# Mutating a nanobody against DsrE

The target was the sulfur reduction protein DsrE from Pseudomonadota.

Target sequence: MHKIALVIYSTLEGSGNSAIYRAMMFAQELRRAGDDVSVTFDGAGSKAAAELAQPAHRMHGLFNDIRPAVRGVCSYCAKSYGVLDQIEAAGLPLLTDDRGHASLRALLDEGRQIITV

Starting nanobody: QVQLQESGGGLVQAGGSLRLSCAASGYTSNIDYMGWYRQAPGKEREFVAAIYWTGSTYYADSVKGRFTISRDNAKNTVYLQMNSLKPEDTAVYYCAADRLEDLDDSYWGQGTQVTVSS

Predicted structure:
Amino acid sequence: MHKIALVIYSTLEGSGNSAIYRAMMFAQELRRAGDDVSVTFDGAGSKAAAELAQPAHRMHGLFNDIRPAVRGVCSYCAKSYGVLDQIEAAGLPLLTDDRGHASLRALLDEGRQIITV
Amino acid sequence: QVQLQESGGGLVQAGGSLRLSCAASGYTSNIDYMGWYRQAPGKEREFVAAIYWTGSTYYADSVKGRFTISRDNAKNTVYLQMNSLKPEDTAVYYCAADRLEDLDDSYWGQGTQVTVSS
Repeated sequence: MHKIALVIYSTLEGSGNSAIYRAMMFAQELRRAGDDVSVTFDGAGSKAAAELAQPAHRMHGLFNDIRPAVRGVCSYCAKSYGVLDQIEAAGLPLLTDDRGHASLRALLDEGRQIITV
Repeated sequence: QVQLQESGGGLVQAGGSLRLSCAASGYTSNIDYMGWYRQAPGKEREFVAAIYWTGSTYYADSVKGRFTISRDNAKNTVYLQMNSLKPEDTAVYYCAADRLEDLDDSYWGQGTQVTVSS
């Protein structure tokens, strides 16, 4: 059993669209195999989470398929990028463990291999 | 490269049903997503329903339980079964198709009118 953290920094602009698409497919693959996968949206990736959570977004269904694996969104980053209200409205967890930010150490303490996207 | 043709629109009384079809032609091999959107006069286009290559389906809250999206892969055709129609469902319905990995590559049909009378 693998323990994986996918930490998404990319936006859905440019090459980030393909990167996030593949990251969500990797999350699907790992879940099918019975692995323990965690997905975090950090930095500018908080904007991607806000967009993916909207039913009108073309990748919304893929996002919802992996939503049980979504650990959350960095709270400070969501505020800085102006998407905090959208994240809260979507019911996505806000991560604050590192002085209002998502914590890398929390993922390492869980024994996870970290993959940034 | 991909052409989408909607059909099945029309006039129906409230409480009635319609079935919309969207046939895809051209280079269709990498389409990951097909969906329905609608636009009422004076309003922005809004999401209705989508089906993914996995078979997963999603619906706007306003249509859940009343509309069903399905796909016939042999015909490259997506259907929207619309039951318990309301006057609020009156709109032009557009089919969209997408290769999700590609940037900004949504294909759109020309639309089909659905009118629900009281």

The starting design, our first baseline, had no reliably modelled position on the target. All structures and effects here are predictions, and real binding may differ. Residues are numbered sequentially along each chain, without an antibody numbering scheme, and mutations always refer to the binder.

## 1. Y52K and D98I

Computed for Y52K with D98I: weaker binding. The mutant added a positive charge to CDR2 and removed a negative one from CDR3. Neither design had a dependable pose, so contacts could not explain the decline.

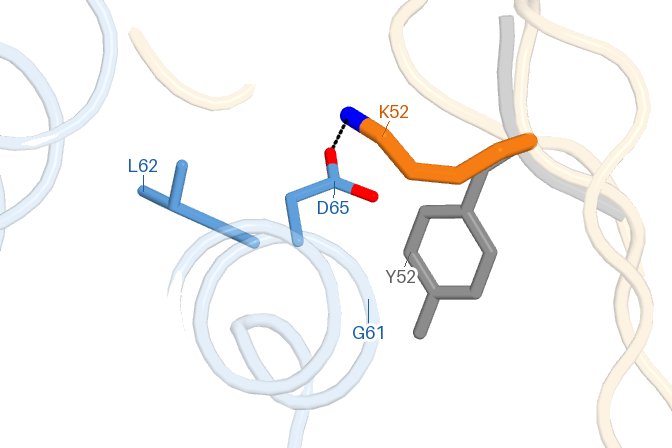
Y52K near target G61, L62 and D65, with the old side chain overlaid in gray, the new one orange and target residues blue. Throughout, dashed lines are the polar contacts of just the one model drawn; the description keeps to bonds found in a majority of the models.

## 2. T54S, L100E and D102S

With T54S, L100E and D102S, predicted target engagement fell below the baseline. A CDR2 threonine lost its methyl group, while CDR3 traded a leucine for an acid and an acid for serine. The pose remained uncertain.

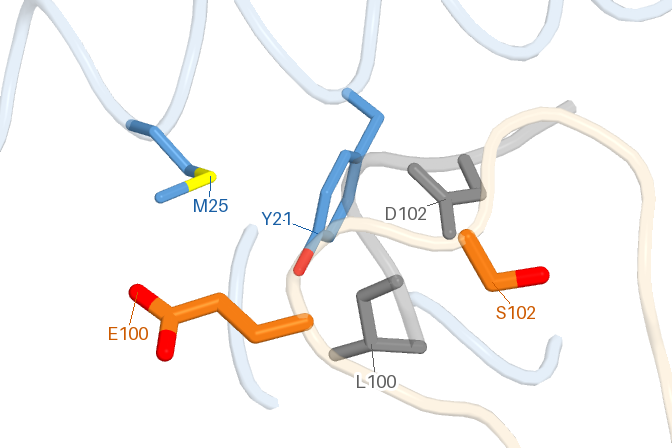
L100E and D102S near target Y21 and M25, with the old binder overlaid.

## 3. Y33K and E101D

Y33K and E101D seemed to hurt modelled binding. Placing lysine in CDR1 and shortening a CDR3 acid again left no trustworthy contacts to interpret.

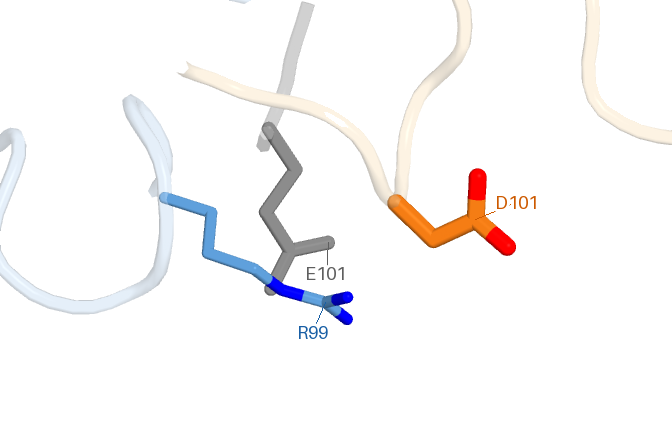
E101D near the target's R99, with the old binder overlaid.

## 4. Y52R and D98I

Weaker binding was computed for Y52R with D98I, still without a settled pose. Both basic replacements at CDR2 position 52 had come with D98I, so their own effects were unknown.

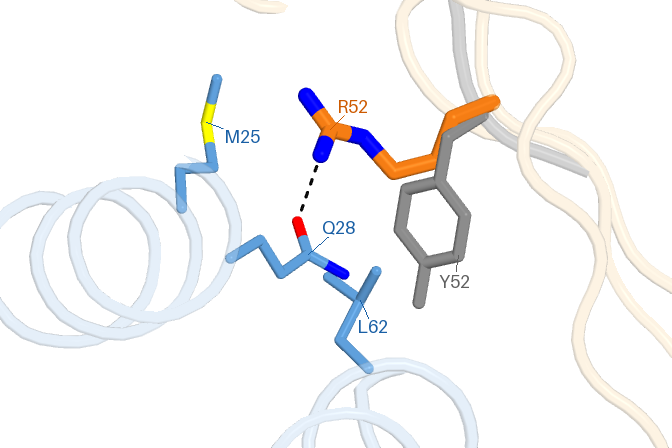
Y52R near target M25, Q28 and L62, with the old binder overlaid.

## 5. Y33R and Y52E

Y33R and Y52E greatly improved predicted engagement, making this mutant the baseline. A defined pose appeared. In CDR1, R33 hydrogen-bonded to the backbone of target loop residues P55, A56 and H57 and lay against target R58. In CDR2, E52 rested on the target's helical G61.

Arginine's branched tip can donate hydrogen bonds to several carbonyls at once, which plausibly suited this loop better than tyrosine or lysine. Neither mutation was tested alone, however.

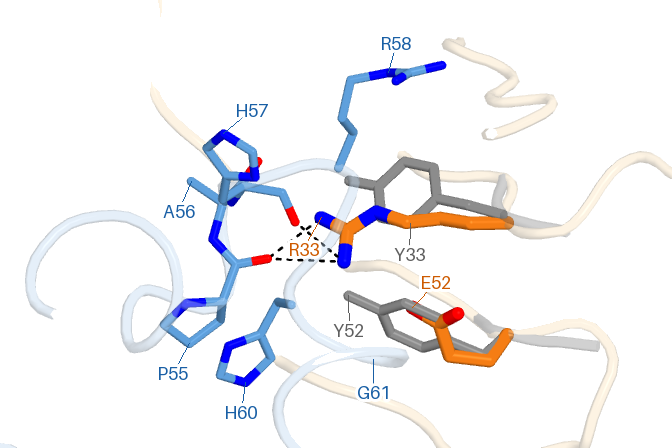
Y33R and Y52E beside target P55–R58, H60 and G61, with the old binder overlaid.

## 6. Y58M and R99K

In the model, Y58M and R99K hurt badly. The binder's Y58, in CDR2, had packed against target P55 and H60 and hydrogen-bonded to N64. Methionine preserved the packing but, having no hydroxyl, lost the bond. In CDR3, K99 retained its predecessor's backbone hydrogen bond to target R58, leaving the missing N64 bond as the more visible suspect.

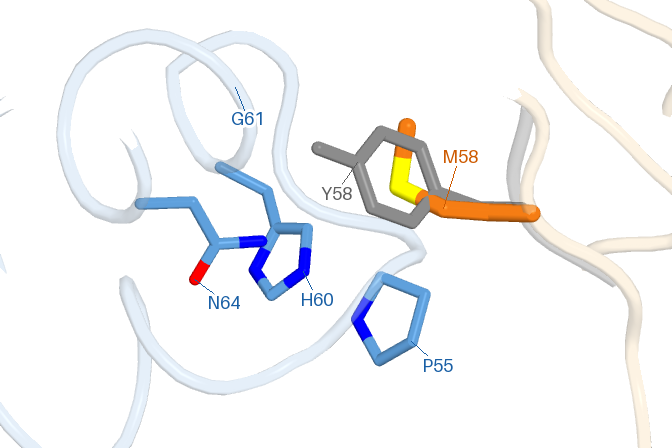
Y58M beside target P55, H60, G61 and N64.

## 7. D98F, L103F and S106D

Computed for the CDR3 mutations D98F, L103F and S106D: tighter binding. All three were carried forward. F98 still lay against target R58 but gave up aspartate's salt bridge, while D106 formed one where serine had only grazed that arginine. The acid had effectively moved, making room for a ring, which can pair well with arginine's flat tip.

F103 packed against target N17, S18 and Y21, though leucine's backbone bond to N17 disappeared. Elsewhere, binder L100 gained a backbone bond to target R58, R33 lost its bond to target A56, and binder Y58 left target P55.

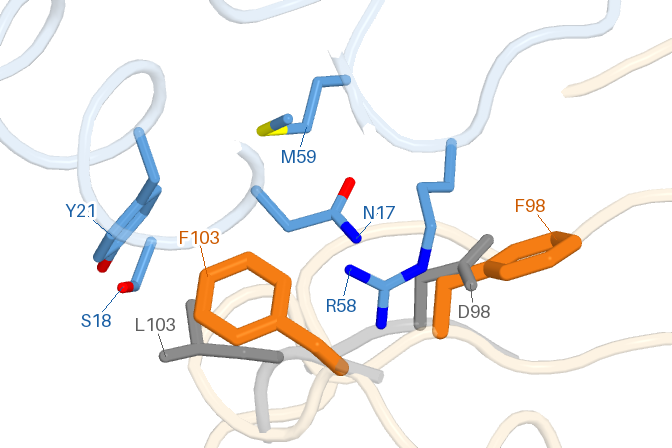
D98F and L103F among target N17, S18, Y21, R58 and M59.

## 8. R99G and L100P

Predicted engagement dropped sharply with R99G and L100P, and the pose became unreliable. Both original CDR3 residues had made backbone bonds to target R58, and L100 had nestled among target Y21, R58, M59 and L62. Glycine loosens a backbone, while proline constrains it and lacks an amide hydrogen, so the pair may have reshaped the loop.

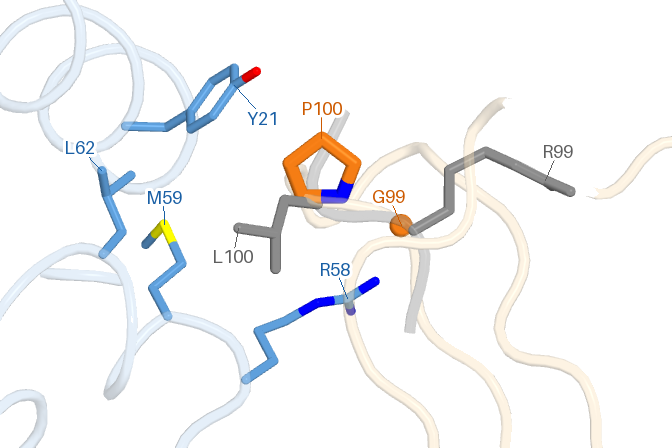
R99G and L100P near target Y21, R58, M59 and L62.

## 9. Y58W, R99G and L100A

Y58W, R99G and L100A seemed to hurt modelled binding severely. Binder W58 touched target H60, G61 and N64 but lost the N64 hydrogen bond. A100 replaced leucine's extensive packing and bond to target R58 with only a backbone bond to target Y21, and F103 picked up contacts with target R58 and M59. Alanine was probably too small for that patch.

G99 kept its backbone bond, suggesting that glycine alone had not erased the previous mutant's pose.

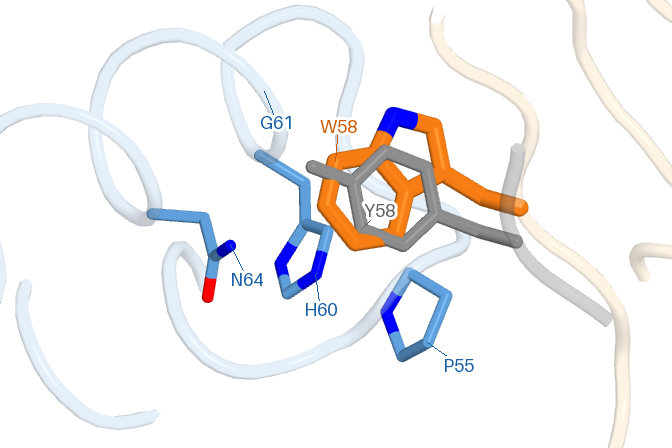
Y58W beside target P55, H60, G61 and N64.

## 10. R99I and D102E

Tighter binding was computed for R99I with D102E, and this mutant became the baseline. Both CDR3 positions made backbone bonds to target R58 before and after, so the contacts did not explain the gain. Removing a positive charge near that arginine might have helped, as might a change in the loop's preferred shape.

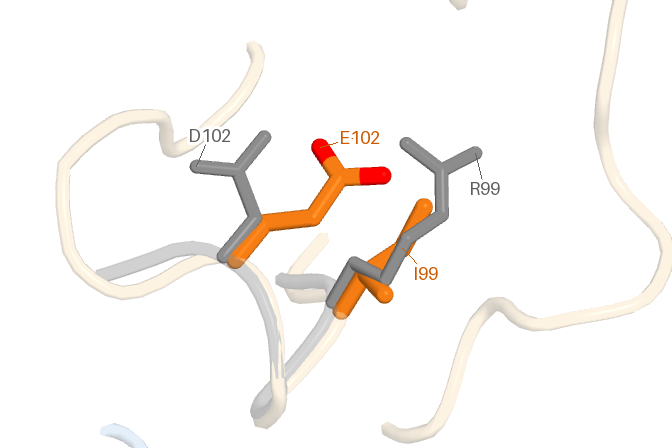
R99I and D102E, with no target residue near enough to be drawn.

## 11. E52K, Y58F and E102V

E52K, Y58F and E102V left predicted engagement far below the baseline. K52 stayed on target G61 and added a salt bridge to D65, and V102 kept the backbone bond to target R58. Binder F58 still packed against target H60 and G61 but had no hydroxyl for N64.

Binder L100 also lost its bond to target R58 and its packing there and on L62. These losses apparently outweighed the salt bridge, R33's restored bond to target A56 and F103's added contacts with target R58 and M59.

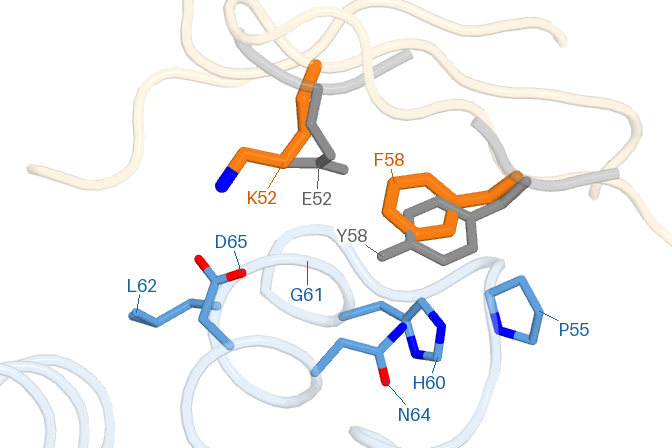
E52K and Y58F near target H60, G61, N64 and D65.

## 12. F98L, E101N and E102L

In the model, F98L, E101N and E102L hurt considerably. L98 still met target R58, but N101 only brushed target Y21, where glutamate had packed. L102 lost the backbone bond to target R58 and lay against target S18 and R22 instead.

Binder L100 switched its backbone bond from target R58 to Y21 and left L62, while F103 left target N17. Replacing two acids and a ring appeared to have shifted CDR3 as a whole.

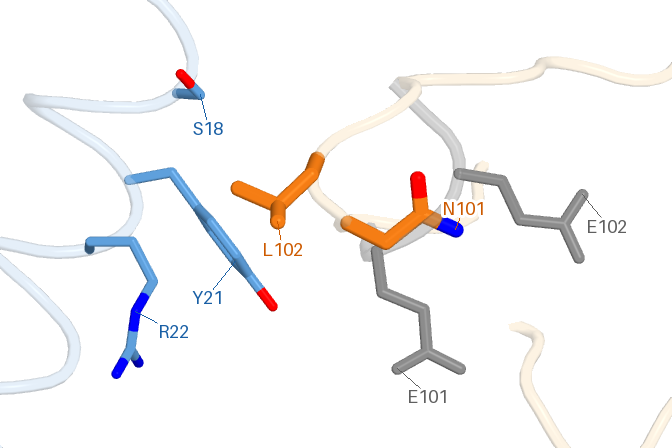
E101N and E102L near target S18, Y21 and R22, with the old binder overlaid.

## 13. E102T and F103W

Computed for E102T with F103W: weaker binding. T102 preserved the backbone bond to target R58, and W103 covered the same target residues as phenylalanine: N17, S18 and Y21. Binder E101, however, lost its packing on Y21. The larger ring may have nudged the loop, or the lost charge may have mattered.

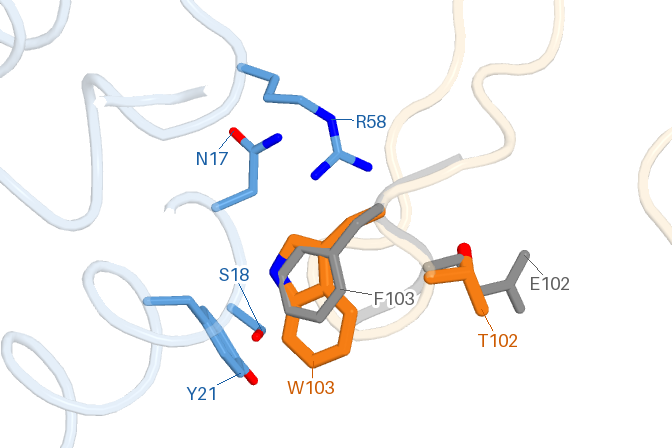
E102T and F103W beside target N17, S18, Y21 and R58.

## 14. F98Y and F103Q

F98Y and F103Q reduced predicted engagement. Y98 stayed against target R58. Q103 touched target S18 and hydrogen-bonded to its side chain and backbone, but abandoned N17 and Y21, while binder L100 lost its bond to target R58. The new polar bonds seemingly could not make up for the ring's broader coverage.

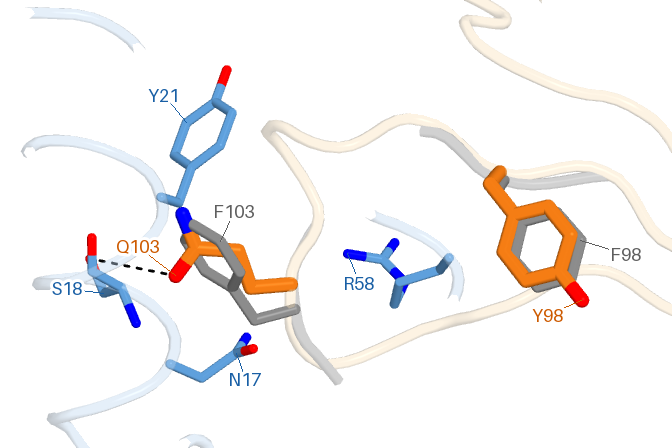
F98Y and F103Q beside target N17, S18, Y21 and R58.

## 15. R33W and F103L

R33W and F103L seemed to hurt modelled binding greatly, leaving no dependable pose. R33 had bonded to the backbone of target P55 and H57, a double role poorly suited to tryptophan's single side-chain donor. F103 had covered target N17, S18 and Y21, but leucine there had allowed a defined pose in mutant 5, making R33W the likelier cause.

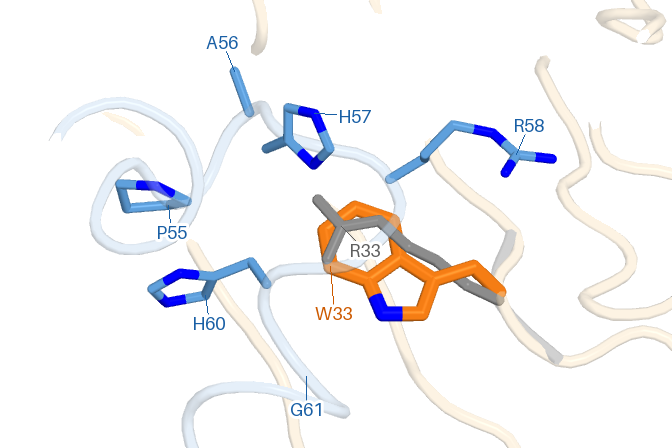
R33W, overlaid on the baseline's pose, near target P55–R58, H60 and G61.

## 16. Y58I and D106E

Much weaker binding was computed for Y58I with D106E. Binder I58 packed against target P55 and H60, giving up tyrosine's G61 contact and N64 bond. E106 lost the salt bridge to target R58 and found no stable partner. Although the charge was conserved, the extra methylene may have misplaced it.

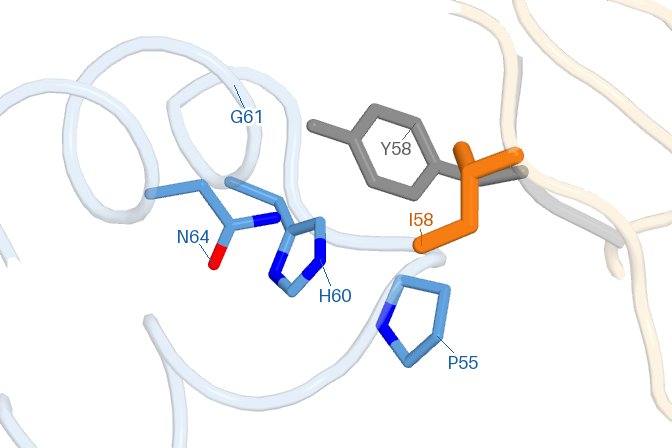
Y58I beside target P55, H60, G61 and N64.

## What the target wants

The best design was mutant 10, carrying Y33R, Y52E, D98F, R99I, D102E, L103F and S106D. It had a confidently modelled interface and far better predicted binding than the start.

Final sequence: QVQLQESGGGLVQAGGSLRLSCAASGYTSNIDRMGWYRQAPGKEREFVAAIEWTGSTYYADSVKGRFTISRDNAKNTVYLQMNSLKPEDTAVYYCAAFILEEFDDDYWGQGTQVTVSS

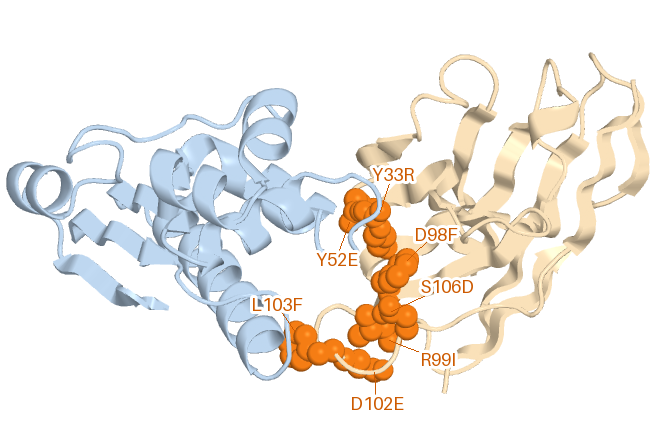
The final complex, with the target pale blue, the binder pale orange and the mutated side chains as orange spheres.

The predictions favored a binder built around the target's P55–M59 loop, especially R58. That arginine met binder F98's ring, D106's short acid and the backbones of I99, L100 and E102. Binder R33 bonded to the loop's backbone, supported by framework Y37 bonding to target A56 and F47 packing on P55 and A56.

On the neighboring helices, they favored binder leucine at 100 against target Y21, M59 and L62, phenylalanine at 103 across N17, S18 and Y21, and glutamates at 52 and 101 against G61 and Y21. Binder Y58 supplied both a ring and a hydroxyl for target N64, and every mutant replacing it lost that bond and fared far worse.

Because mutations always came in groups, these preferences remain inferences. The predictions argued against replacing binder R33 or Y58, putting alanine or proline at 100, lengthening the acid at 106, or gaining polar contacts at the expense of CDR3 packing.